# Side-chain replacements in a minibinder against SycE

The target is the type III secretion chaperone SycE from Criblamydiaceae.

Target sequence: MNAQQDIKKIFHDLMTQKQGQVFLCSKDMTLRVFDDGSKLSMSCPVYFGSNYLPASVRDAIKKNPPFGSQFSLKTYFIVDEEHYRIFLNYIGSTEELTNMKFFRLMKEFEFMVEEWRIFLDEHDKQDLIYIWKNR

Starting minibinder: GKTLELEKDEDKSEAEPKDGNVIEISFKDKKVKVFLNGKFKAQYSLKGFEDKDLDEIISKIFEDMEKDKEYEDVFDQPSNVYVKKKR

All structures and outcomes here reflect computational predictions of the interface, not laboratory measurements.

## Helix 1 and the C-terminal loop

Replacing binder glutamate 63 with isoleucine is likely neutral for binding relative to the starting design. In helix 1, Glu63 forms a salt bridge with target Lys39, which isoleucine only grazes. The bridge appears dispensable, but the starting sequence remains the working design.

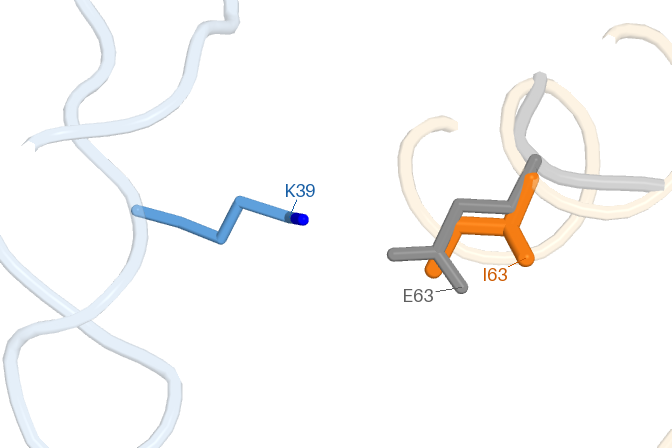
Glutamate 63 to isoleucine beside target Lys39, with the old side chain gray, the new one orange and target residues blue. These views use one predicted model apiece and draw its polar contacts as dashes; the text counts only contacts that most of the models share.

Changing lysine 85 to glutamate seems, in the model, to leave affinity intact. This loop position loses its backbone hydrogen bond with target Val79, while binder Arg87 gains a salt bridge with target Glu82, perhaps in compensation. The replacement is not kept.

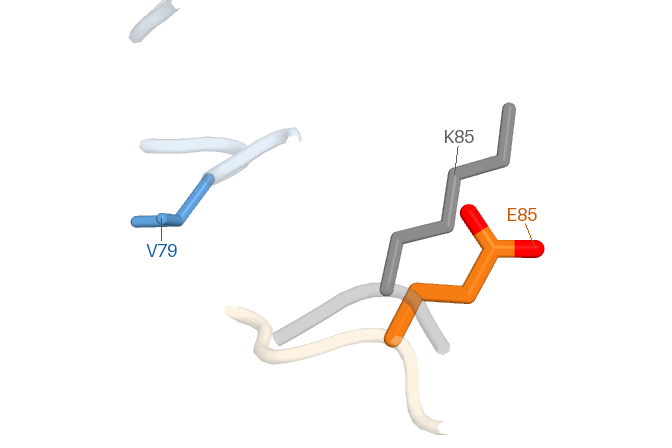
Lysine 85 to glutamate, with target Val79.

## Binder positions away from the target

For the aspartate 11 to asparagine mutant, predicted affinity rises, and it becomes the working design. Neither residue makes steady contact with the target from this loop. Elsewhere, binder Gly20 loses a hydrogen bond to target Asn64 and binder Phe75 stops packing on target Lys74, so the contacts do not explain the gain.

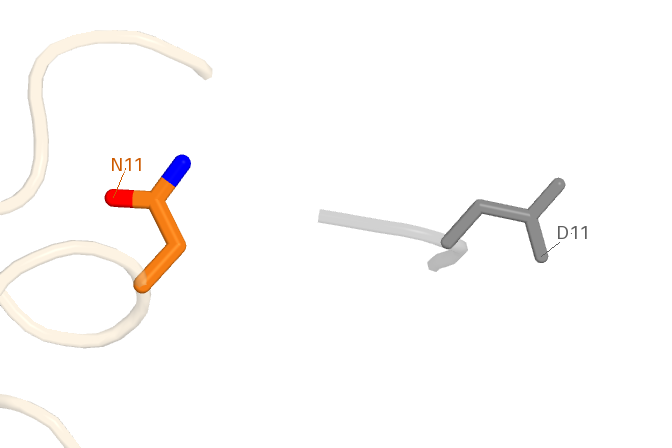
Aspartate 11 to asparagine, with the old binder laid onto the new pose and no target residue close enough to draw.

Swapping lysine 33 for arginine leaves the binder's predicted hold as it was. The replacement preserves a positive charge in strand 2, out of steady contact with the target. Although the pose shifts and binder Phe75 returns to target Lys74, the working design is unchanged.

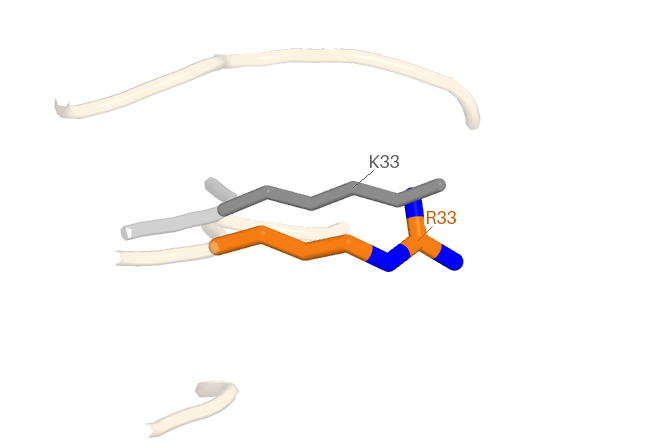
Lysine 33 to arginine, with no target residue close enough to draw.

If glutamate 24 is shortened to aspartate, the binder is expected to bind more strongly. Neither acid engages the target from strand 1, so the effect is presumably indirect. The pose shifts, bringing binder Ile58 against target Ile78 and breaking the salt bridge from binder Asp53 to target Arg32. Asp24 is carried forward.

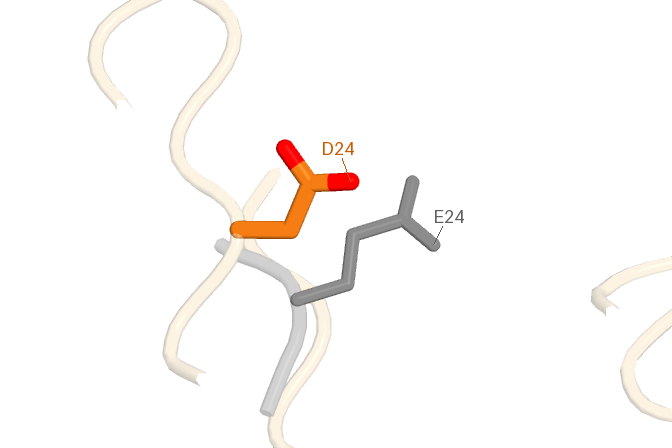
Glutamate 24 to aspartate, with the old binder laid onto the new pose and no target residue within drawing range.

Lengthening aspartate 51 to glutamate is likely beneficial for binding, and Glu51 joins the working design. This loop residue has no steady target contact in either form. Contacts elsewhere are only lost, including the backbone hydrogen bond between binder Val83 and target Val79, leaving the improvement unexplained.

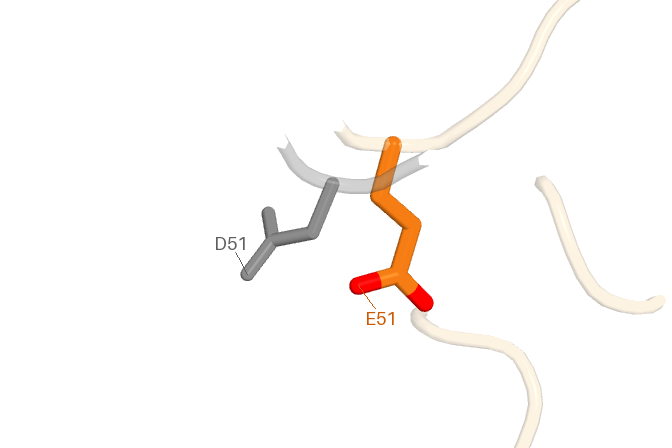
Aspartate 51 to glutamate, with no target residue near enough to show.

## Helix 1 against the target's strands

Replacing glutamate 56 with tryptophan seems to diminish predicted affinity sharply, and Glu56 stays. In the working design, it forms a salt bridge with target Arg32 and packs on target Phe34. Tryptophan gives up both, instead packing against and hydrogen bonding to target Asp35 as the pose shifts. Lost charge and added bulk probably both contribute.

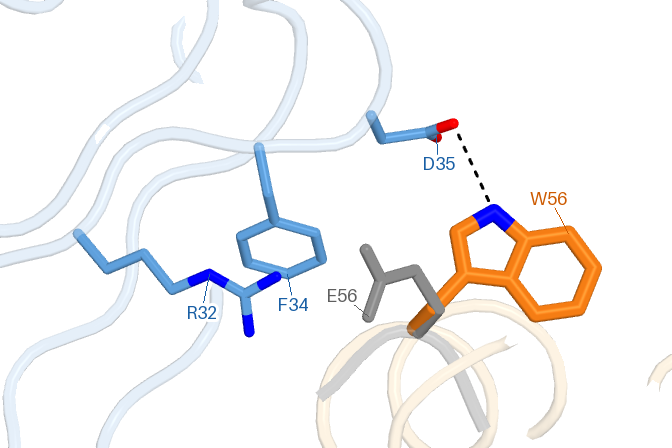
Glutamate 56 to tryptophan, with target Arg32, Phe34 and Asp35.

For the leucine 54 to valine mutant, computed affinity falls, so leucine is retained. Leu54 only brushes target Ile78, and the shorter valine has no steady contact. Valine also suits helices less well, which may matter more than so light a touch.

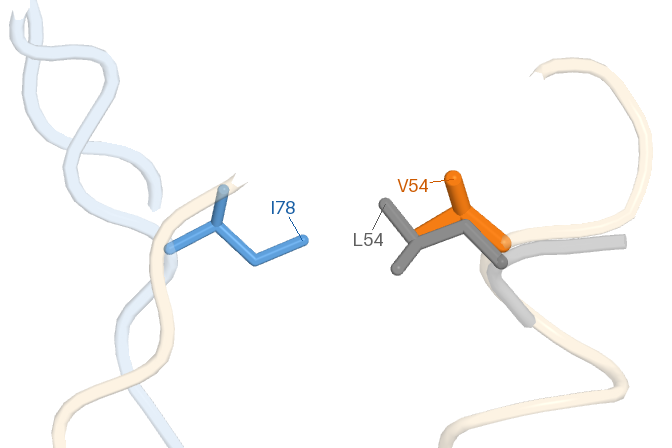
Leucine 54 to valine, with target Ile78.

Converting phenylalanine 62 to tyrosine leaves the modelled hold looser, and the mutant is set aside. Both rings pack on target Tyr76, but the added hydroxyl finds no hydrogen-bonding partner on the target and may be costly to shield from water. Binder Glu63 also comes close to the like charge of target Asp35.

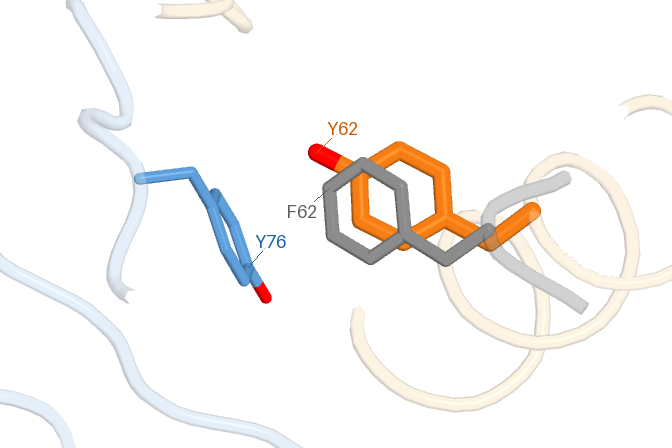
Phenylalanine 62 to tyrosine, with target Tyr76.

## Helix 2, the loops and strand 4

With aspartate 76 changed to glycine, the binder is predicted to bind less strongly, so Asp76 remains. Its marginal contact with target Asn64 disappears, and binder Pro78 leaves target Phe77. Glycine's flexibility may loosen helix 2 and the loop that follows it.

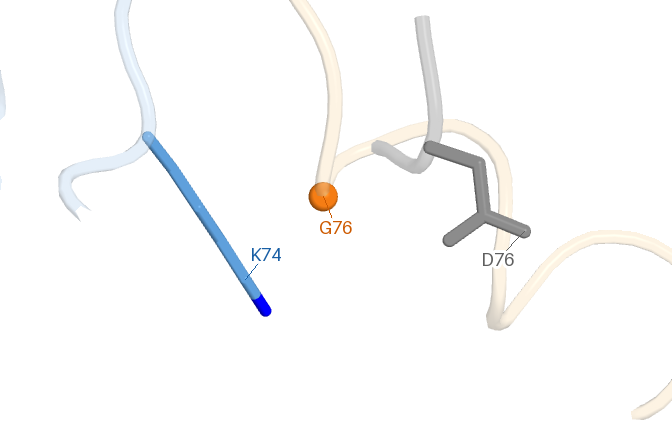
Aspartate 76 to glycine near target Lys74, with the old binder laid onto the new pose.

Exchanging glutamine 77 for isoleucine is likely detrimental to binding and is not adopted. From its loop, glutamine lightly touches target Lys62 and Asn64, whereas isoleucine makes no steady contact. A flexible amide plausibly suits these polar neighbors better than a branched hydrocarbon does.

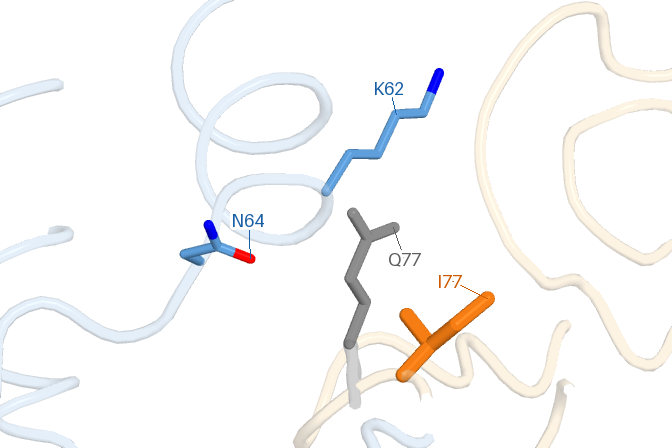
Glutamine 77 to isoleucine, with target Lys62 and Asn64.

Replacing tyrosine 82 with asparagine seems to reduce affinity in the prediction, and the tyrosine is kept. Its ring extends from strand 4 to pack on target Val79 and Glu81. Asparagine only skims Val79, suggesting that this position needs a broad side chain.

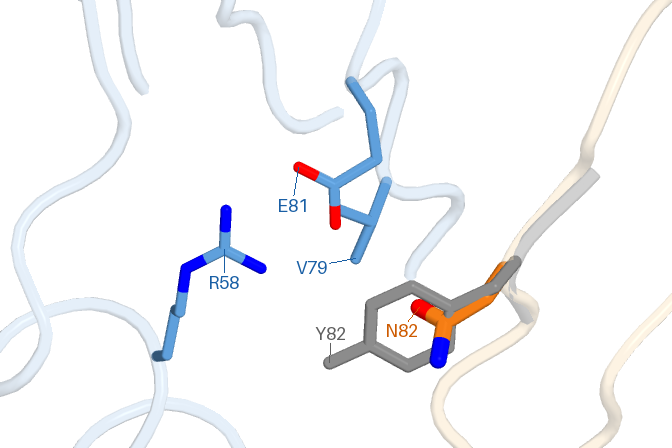
Tyrosine 82 to asparagine, with target Arg58, Val79 and Glu81.

For the aspartate 19 to glycine mutant, expected affinity drops, leaving the working design as it is. Asp19 rests against target Lys62, a natural partner for an acid, and glycine scarcely reaches it. Binder Ser79 also loses its backbone hydrogen bond with target Phe77, so the cost may extend beyond the altered loop.

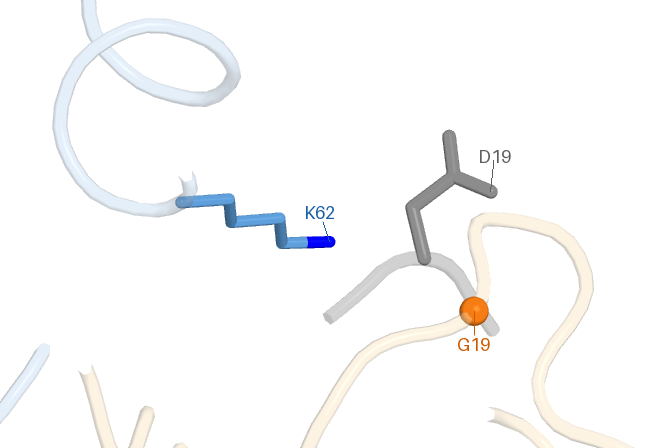
Aspartate 19 to glycine, with target Lys62.

## The acidic pair in helix 1 and the paired strand

Changing aspartate 55 to glutamine loosens the binder's predicted hold, and the aspartate stays. Asp55 forms a salt bridge with target Arg32, packs on target Phe34 and hydrogen bonds to target Ser41. Glutamine packs on Phe34 and Ser41 and hydrogen bonds to target Tyr76 and Asn89. These new bonds apparently cannot make up for losing the charge pair and the Ser41 bond.

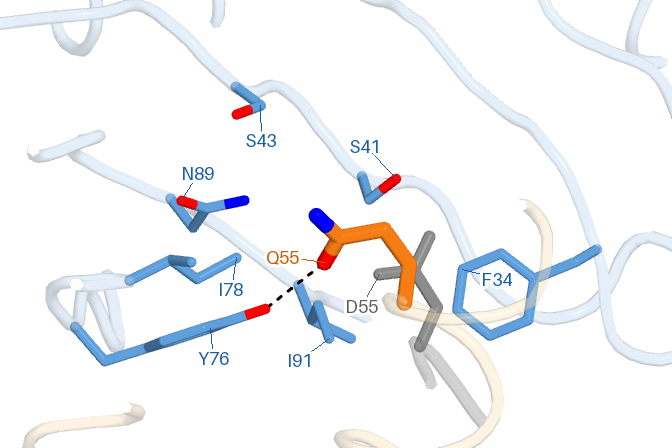
Aspartate 55 to glutamine, with target residues including Phe34, Ser41, Tyr76 and Asn89.

If glutamate 56 is trimmed to alanine, the binder is expected to bind less strongly, so glutamate is again retained. Alanine still packs on target Phe34 but cannot pair with target Arg32. Both replacements here remove that salt bridge, pointing to the value of the charge, and alanine's smaller penalty suggests that tryptophan's bulk does additional harm.

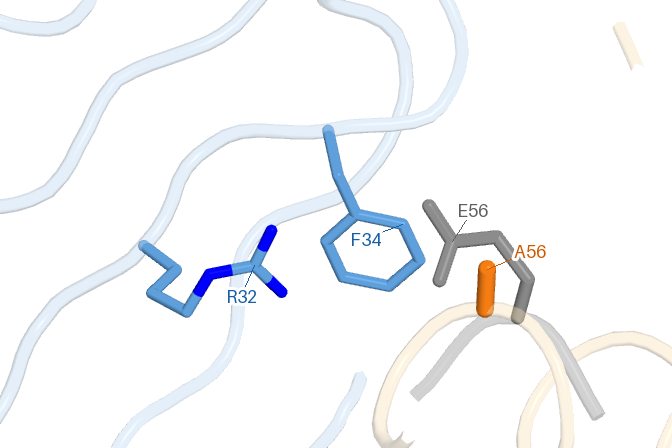
Glutamate 56 to alanine, with target Arg32 and Phe34.

Replacing serine 79 with isoleucine is likely beneficial for binding, and the mutant becomes the working design. This strand 4 position keeps its backbone hydrogen bond with target Phe77 and now also packs on target Tyr76. Neighboring binder Pro78 gains packing on target Ile61 and Lys62. Isoleucine favors strands and offers a nonpolar surface to the aromatic ring, which may explain the gain.

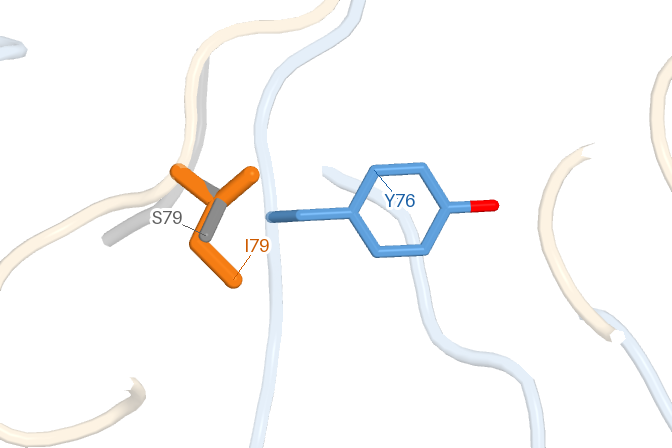
Serine 79 to isoleucine, with target Tyr76.

## The resulting complex

The best design combines aspartate 11 to asparagine, glutamate 24 to aspartate, aspartate 51 to glutamate and serine 79 to isoleucine. It is predicted to bind far better than the starting design, and its interface is modelled with confidence.

Final minibinder: GKTLELEKDENKSEAEPKDGNVIDISFKDKKVKVFLNGKFKAQYSLKGFEEKDLDEIISKIFEDMEKDKEYEDVFDQPINVYVKKKR

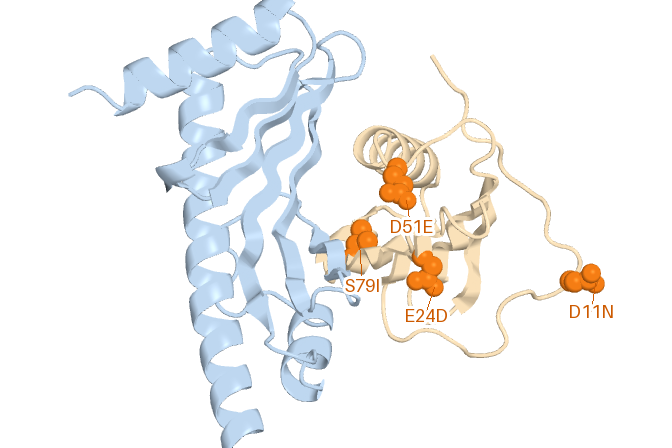
The whole final complex, with the target pale blue, the binder pale orange and side chains that differ from the start as orange spheres.

## What the target wants from a binder

The predictions favor a helix and a strand that meet around target Tyr76. In the helix, binder positions 55 and 56 call for acids that pair with target Arg32 while resting on Phe34. Binder Ile58 and Phe62 provide nonpolar packing on target Tyr76, and binder Ile58 and Ser59 lie against target Ile91.

In the strand, binder Ile79 and Val81 pack on target Tyr76 while their backbones pair with the target's strand at Phe77 and Val79. Branched nonpolar side chains suit these positions, and a large ring at binder position 82 covers target Val79 and Glu81. At the polar rim, the models favor binder Asp19 beside target Lys62 and binder Gln77 beside target Asn64, with which they finally form a salt bridge and a hydrogen bond, respectively.

The predictions disfavor neutralizing either acid of the helix pair, especially with a bulky residue at 56. They also disfavor a hydroxyl on binder Phe62, valine at 54, glycine at 19 or 76, isoleucine at 77 and asparagine at 82. Binder positions 63 and 85 appear more tolerant. Conservative replacements away from the target can also help, although the contacts offer no rule for choosing them.